# A helical minibinder against the SEC7 domain of GNL1

The target was the SEC7 domain of the Arabidopsis thaliana ARF guanine-nucleotide exchange factor GNL1: FVRKVKHIKKKLMLGADRFNRDPNKGLQYLQGVHLLPEKLDPKSVACFFRYTCGLDKNVMGDFLGNHDQFCIQVLHEFAKTFDFQNMNLATALRLFVGTFKLSGEAQKIHRVLEAFSERYYEQSPHILIDKDAAFVLAYSIILLNTDQHNAQVKTRMTEEDFIRNNRTINGGADLPREYLSEIYHSIRHS

The starting design was a 93-residue minibinder: SEDDKFAEEIKKEAKVLFYKGLEFAAKENLSEADKKMTKPAREQFEDLMSRPKVSEKAVLTNLIRIARTLRKSKDPEVVEWRKKVDDLHGKVL

Modelled complex:
């Protein structure tokens, strides 16, 4: 039993190393050693990404953000592996995008936030009326975060701007000011 | 400065895209939720643009709301408009 577990961990480490150099060859290696199915499915790849140590965040990010239909399906299954219960959207988003490198390309960000917002809404339906509200708030947090990283920026998004720009996003209703303020300050001061 | 000129160029393009987006949204058969998300958008955008100093990221946040309501449109003009919106956001992301 102990020898079998040690052997499996070694194969996963080798697969991770190969994945980091060439994703397709890494996945093929893991299929060949029976740690991934012969007929590769998005859920199996998402679980590999979620639970395997040593995967390069840039390589994962390139895969998860890819426009290829299989990669999009993996991205959505990957989001489903997260538990966002009892997290505000900013905390959940930070947890999610902290597991891989999020590209600055707008189309990739759009695909990533689509998967994130769907999962977050599934687990927090009392906070947000739909996944579109989650998407818009998540995108505005990405923009806020970009704005706050440069100390030399003379004109930053203010708390008032952030709150005002997110008015009515909840199906025509407002999110509580305290909720948005907490999000703003967590990004502004982190 | 060069950064100030860049920010002003972003806001200028965002303004063109925003009003064009409102034109497209007025022609679409939007859901009630999408209508409510976008209904105050003109007033909010104009209020933001009237301020002496405003972040281009804040301006772009208003544009995303309109782009979201038009995400399913197959109209070639709207598809091209969405590409321009994405390209503009890519310049600041």

Binder helix 3 lay along the target helix bearing Phe135, Val136, Tyr139 and Leu143, flanked by Asp132 and Asp147. Helix 2 followed the target from Arg164 to Gly172, while helix 4 and the tail reached toward Ala106. Every target residue named here is numbered above 100, so lower numbers belong to the binder.

All structures and changes in binding were computed, and none was measured. Each variant was compared with its parent, the best design up to that point, and its substitutions were carried forward only where stated.

## The margins of the site and helix 3

The first variant combined K53S and D86V. Lys53 had grazed Thr155, and Asp86 had just reached Ala106 and Gln107. The pair was predicted to be tolerated. Val86 settled against Ala106, Gln107 and His110, but the loss of the Asp47 salt bridge to Arg164 may have offset that packing.

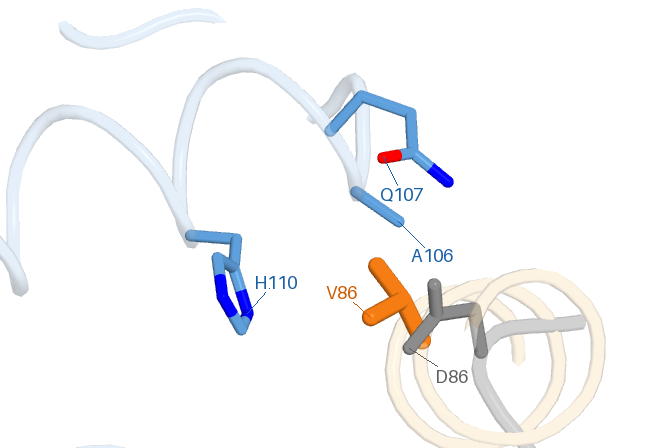
D86V is shown with the old side chain gray, the new one orange, and target Ala106, Gln107 and His110 blue. In every panel, a dashed line is a polar contact in that particular model; the discussion ignores those that don't recur across predictions.

R65H and R71H replaced two arginines: Arg65 had hydrogen-bonded to Thr168 and the backbone of Asn165 and Arg167, and Arg71 had paired with Asp132. The modelled interface held steady. His71 gave up the salt bridge, while His65 kept the Asn165 bond and rested on Val136 and Ile169, perhaps in compensation.

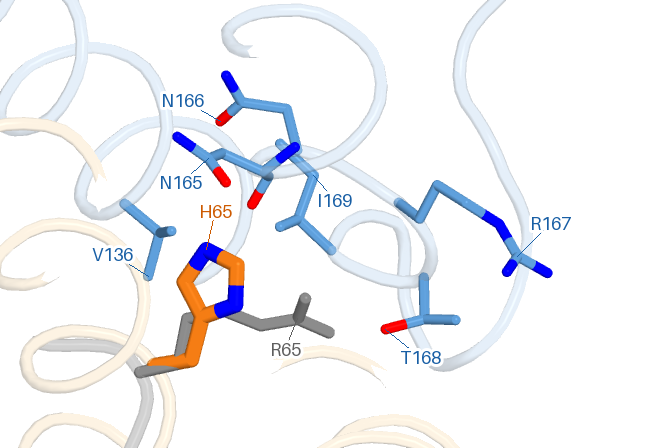
R65H is shown with target Val136, Asn165, Thr168 and Ile169.

L60M altered a leucine at the edge of Leu143, and R71K again changed the partner of Asp132. The modelled interface deteriorated sharply. Met60 pressed against Leu143, and Lys71 switched to Glu114. Since the Asp132 bridge had just proved dispensable, crowding by methionine or the redirected lysine seemed likelier causes, though the contacts did not settle it.

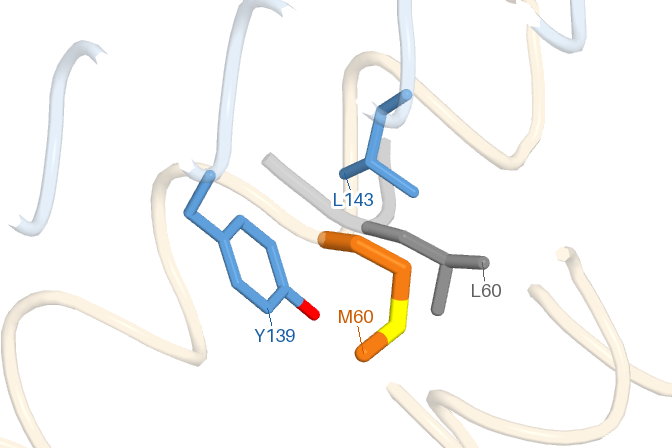
L60M appears beside target Tyr139 and Leu143.

P40Y and V54F put aromatic rings where Pro40 had rested on Thr168 and Val54 had skimmed Thr155 and Asp161. The prediction was that this was probably damaging. Tyr40 lay across Arg164, Arg167 and Thr168 and bonded to the Arg164 backbone, while Phe54 found almost nothing. The added bulk may have shifted the binder, as Thr61 lost touch with Ser140.

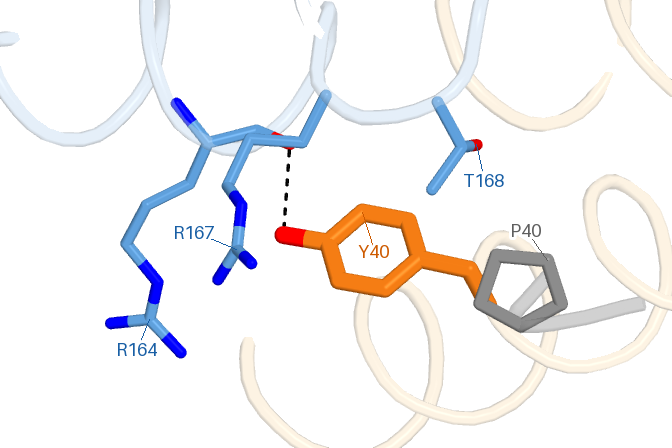
P40Y is drawn with target Arg164, Arg167 and Thr168.

R68F came with G90S. Arg68 had bridged Glu114 and Asp132 while lying over Phe135 and Val136, and Gly90 had scarcely met Gly104 and Ala106. The modelled interface improved, and this variant became the parent. Phe68 covered Asp132, Phe135 and Val136, and Ser90 hydrogen-bonded to the Ala106 backbone. A ring plausibly buried this patch better than a flexible, charged chain, but either substitution could have supplied the gain.

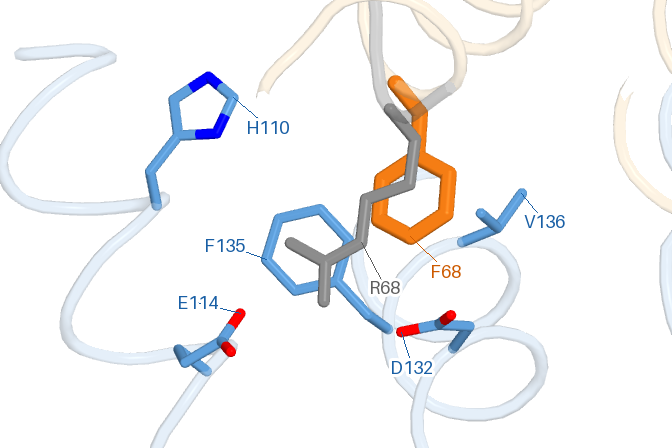
R68F is shown among target Glu114, Asp132, Phe135 and Val136.

## Around Leu143 and Asp147

S55D and V92Y followed. Ser55 had hydrogen-bonded to Asp147 and nestled against Arg156 and Met157, whereas Val92 had only brushed Leu143 and Thr146. The pair was predicted to be severely damaging. Tyr92 made new contacts with Leu143, Thr146, Asn150 and Val153, but Asp55 lost the Asp147 bond and sat close to Asp161. Repulsion in this acidic corner was a likely cause, although the bulky tyrosine could have contributed.

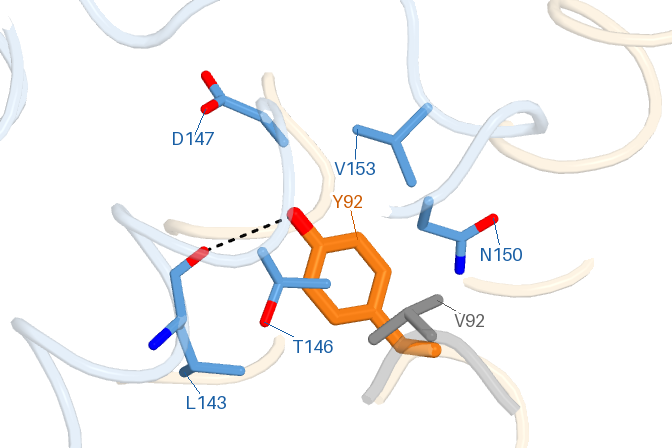
V92Y appears with target Leu143, Thr146, Asn150 and Val153.

A33S and T61N changed an alanine that lay against Gly171 and a threonine seated between Ser140 and Asn165. Predicted binding hardly moved. Asn61 hydrogen-bonded to Ser140 and reached Leu143, while Ser33 loosened from Gly171. The new bond may only have repaid the cost of removing water from the amide.

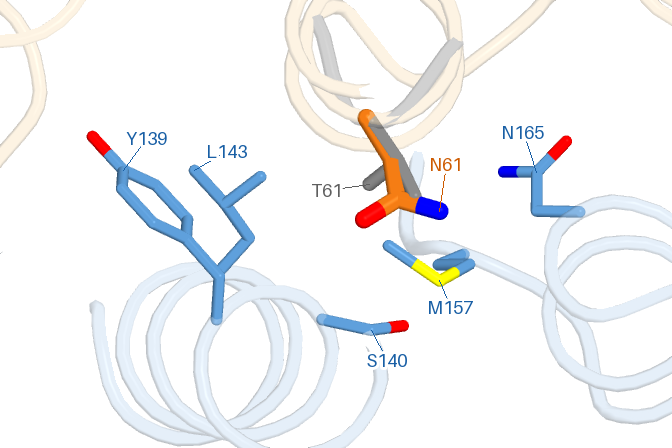
T61N is shown with target Ser140, Leu143 and Asn165.

L60A and H89N shortened Leu60, which had grazed Leu143, and His89, which had leaned on Tyr139 and Leu143. Together they were predicted to be tolerated. Asn89 kept only glancing contacts, yet Ala60 and Ile64 now met Leu143, suggesting that helix 3 settled closer and made up the difference.

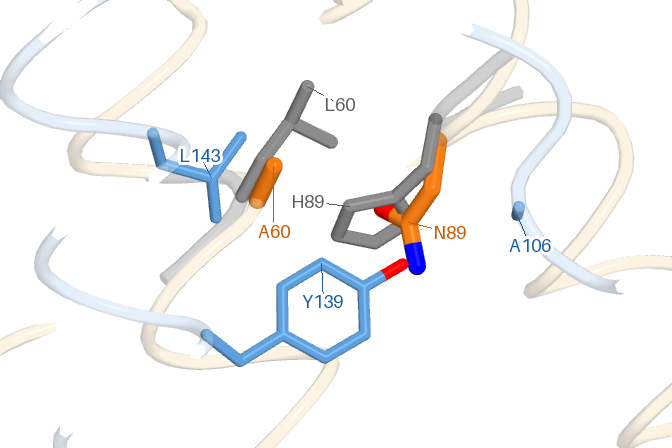
H89N and L60A are drawn with target Ala106, Tyr139 and Leu143.

T61H and H89F revisited the threonine on Ser140 and Asn165 and the histidine on Tyr139 and Leu143. The modelled interface was no better or worse. Phe89 kept the same partners, and His61 added Leu143, Asn166 and hydrogen bonds to Asn165. Losses elsewhere, including Pro40 against Thr168, may have cancelled those additions.

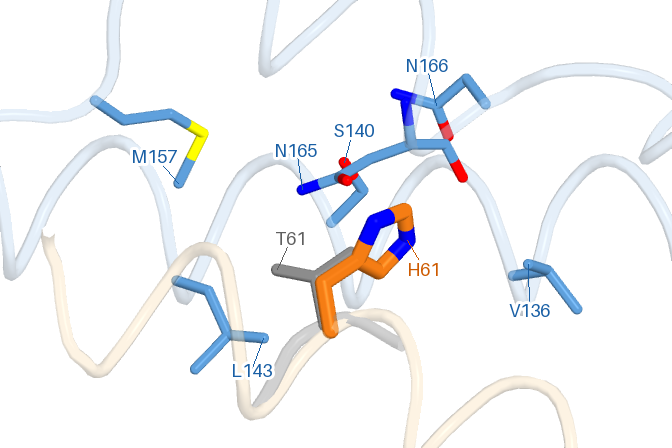
T61H appears among target Ser140, Leu143, Asn165 and Asn166.

V54S and L60A trimmed side chains that had only skirted Thr155 and Leu143, respectively. The prediction was neutral. Ser54 and Ala60 stayed just as marginal, so neither original side chain seemed to contribute much.

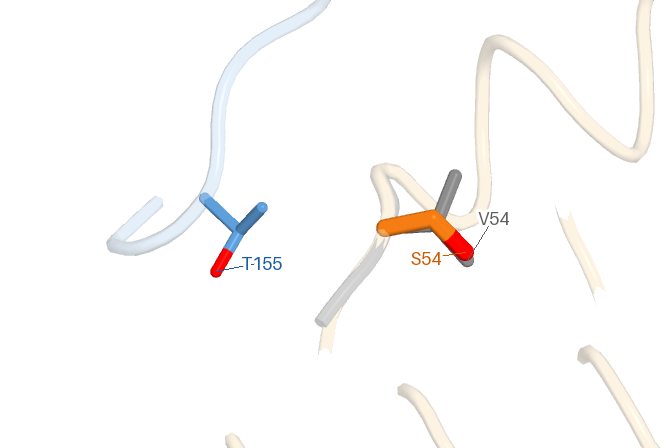
V54S is shown beside target Thr155.

## Along Arg164 to Ile169

Q44T shortened a glutamine that had hydrogen-bonded to Arg164 and Asn165, and L93V shortened the terminal leucine on Gly104, Ile109 and Tyr139. The variant was predicted to be tolerated. Thr44 retained only packing against Arg164, and Val93 only against Gly104. A new salt bridge from Glu43 to Arg167 may have compensated.

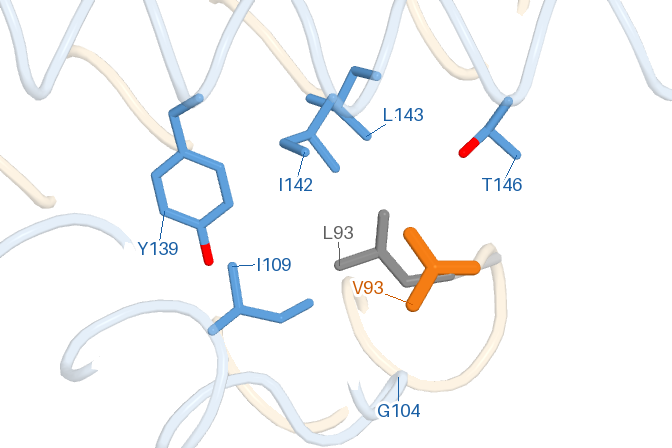
L93V is drawn with target Gly104, Ile109 and Tyr139.

P40S and Q44S placed serines where Pro40 had touched Thr168 and Gln44 had engaged Arg164 and Asn165. The modelled interface improved slightly, and both passed into the new parent. Ser40 hydrogen-bonded to Thr168 and the Arg167 backbone, Ser44 stayed against Arg164, and Met37 reached Ile169. Small side chains possibly let helix 2 fit this stretch more comfortably.

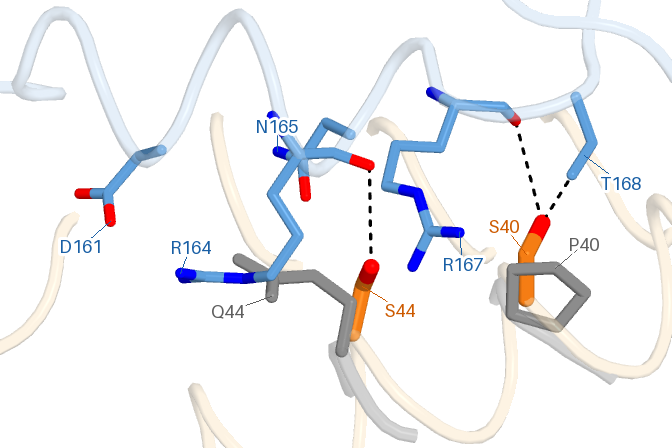
Q44S and P40S appear with target Arg164, Asn165, Arg167 and Thr168.

I64L changed the residue against Tyr139, while R65E reversed the charge of the arginine bonded to Asn165, Arg167 and Thr168. Predicted binding remained about level. Leu64 still met Tyr139, but Glu65 made little contact and Ser40 lost its hydrogen bonds. These polar links may have been worth little more than the bonds to water that could replace them.

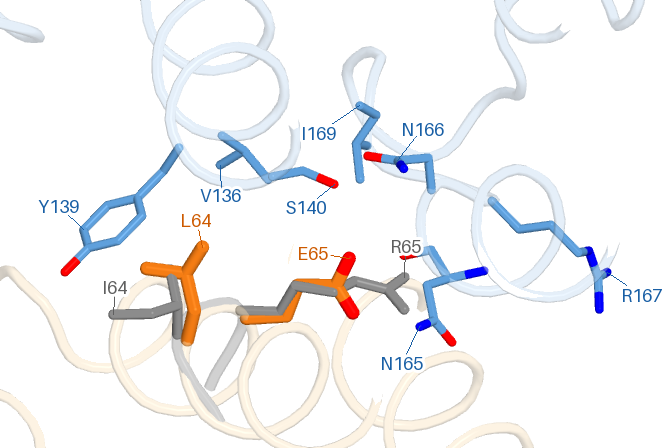
R65E and I64L are shown with target Val136, Tyr139, Asn165 and Ile169.

M37Q and H89L replaced the methionine on Ile169 and the histidine on Tyr139 and Leu143. The modelled interface was essentially as good as before. Gln37 kept Ile169, and Leu89 largely withdrew as Ile64 picked up Leu143. The Ser40 bonds vanished again without evident cost, arguing against their being essential.

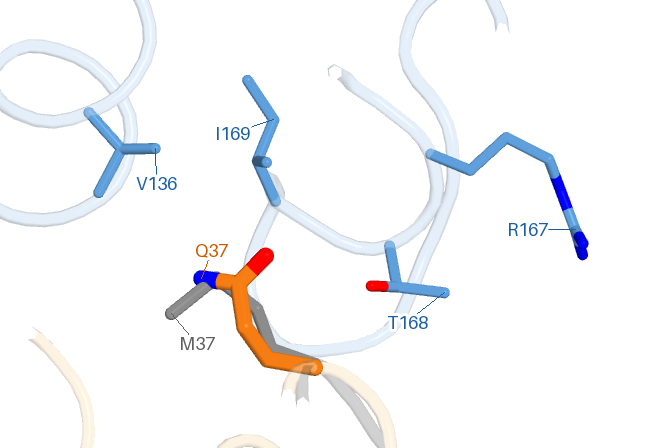
M37Q appears near target Val136, Thr168 and Ile169.

D3Q and E43Y removed two acidic groups that had made only fleeting contact, Asp3 with Gln152 and Glu43 with Arg167. They were predicted to be tolerated. Tyr43 lay against Arg164, and Gln3 skimmed Gln152 and Val153. Both were probably too peripheral to matter much.

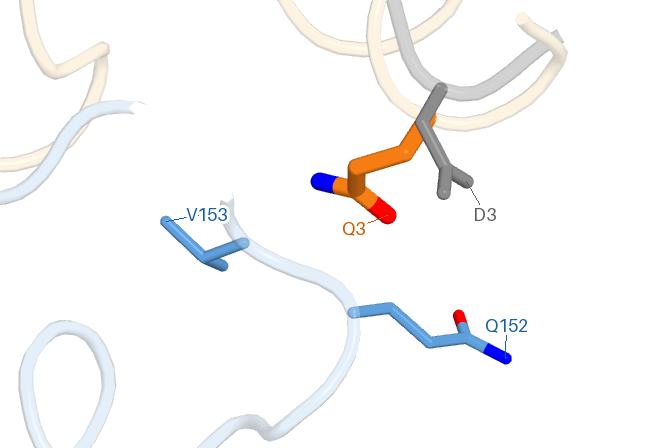
D3Q is drawn beside target Gln152 and Val153.

## The helix 3 face and the loop before it

S55T and I64W enlarged the serine bonded to Asp147 and the isoleucine against Tyr139. There was no appreciable change in predicted binding. Thr55 preserved the hydroxyl bond, and Trp64 spread over Phe135, Val136 and Tyr139 and bonded to His110. However, Lys57 left Leu143 and Thr61 left Ser140, so the large indole may have cost packing further along the helix.

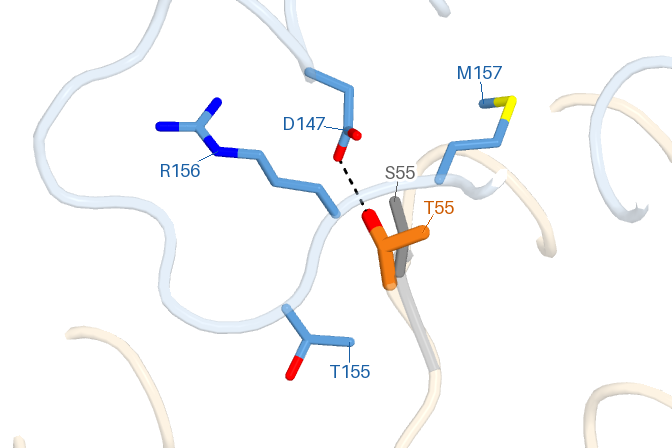
S55T is shown with target Asp147, Arg156 and Met157.

K53N altered the lysine at the fringe of Thr155, and F68K replaced the ring covering Asp132, Phe135 and Val136. The modelled interface deteriorated slightly. Asn53 remained marginal, while Lys68 kept the ring's neighbours and formed salt bridges to Glu114 and Asp132, much as arginine had. Because position 53 had already accepted serine, this suggested that position 68 preferred an aromatic surface to charge pairing.

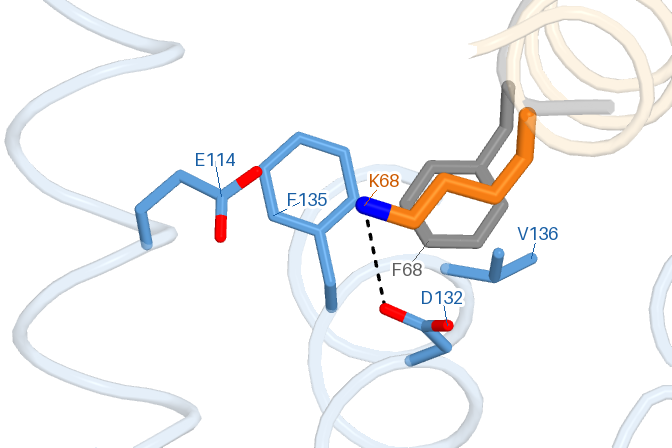
F68K appears among target Glu114, Asp132, Phe135 and Val136.

K57H and I64F changed the lysine lying along Leu143, Thr146 and Asp147 and the isoleucine on Tyr139. The pair was predicted to be slightly advantageous and was carried into the parent. His57 kept the same partners, and Phe64 extended onto Phe135 and Val136 while retaining Tyr139. Phenylalanine may have covered the patch without the displacement seen with tryptophan, though His57 or a new salt bridge from Asp3 to Lys154 could also have helped.

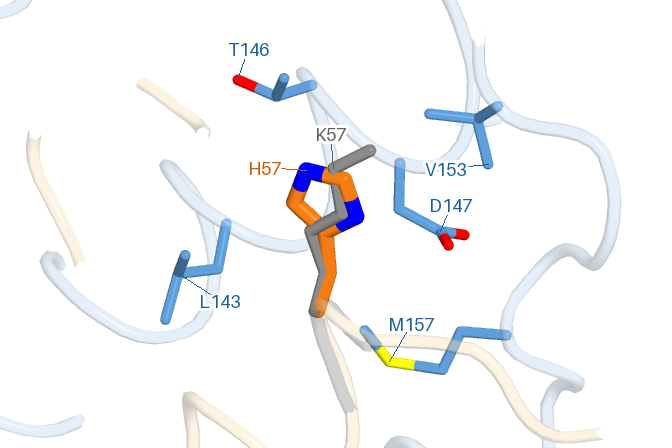
K57H is drawn with target Leu143, Thr146 and Asp147.

L48Y and T61M enlarged Leu48, which had hardly reached Asp161 and Asn165, and Thr61, between Ser140 and Asn165. The modelled interface came out about even. Tyr48 hydrogen-bonded to Asn165 and the Asp161 backbone, and Met61 added Leu143. Ser40 meanwhile lost Arg167 and Thr168, so contacts seemed merely to have been redistributed.

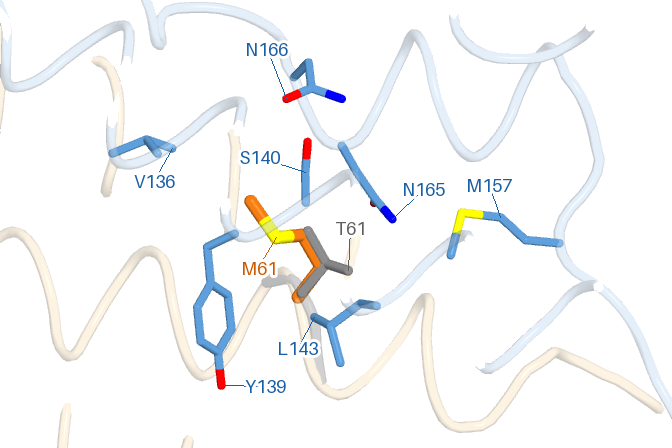
T61M is shown with target Ser140, Leu143 and Asn165.

## The interface as a whole

The best design carried P40S, Q44S, K57H, I64F, R68F and G90S: SEDDKFAEEIKKEAKVLFYKGLEFAAKENLSEADKKMTKSARESFEDLMSRPKVSEHAVLTNLFRIAFTLRKSKDPEVVEWRKKVDDLHSKVL

It was predicted to bind far better than the starting design, and its interface was modelled with confidence.

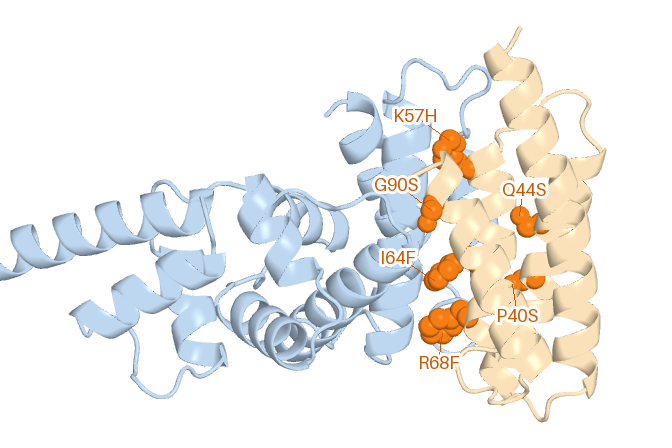
The whole final complex is shown with the target pale blue, the binder pale orange, and side chains that differ from the start as orange spheres.

The predictions favored a binder whose helix 3 covered target Phe135, Val136 and Tyr139 with phenylalanines at positions 64 and 68, while His57 and Thr61 followed the same target helix toward Asp147. Around that core they favored small hydroxyl side chains: serine or threonine at 55 for Asp147, serines at 40 and 44 beside Arg164 to Thr168, and serine at 90 for the Ala106 backbone. Positions 61, 65 and 89 lay in the interface but accepted varied chemistry, and extra contacts at 61 brought no predicted gain.

The predictions argued most strongly against aspartate at 55 with tyrosine at 92, and methionine at 60 with lysine at 71. Aromatic rings at 40 and 54 were probably unfavorable, and a positive charge at 68 appeared less suitable than a ring. Since every substitution came with a partner, the preferences of individual positions remained inferences.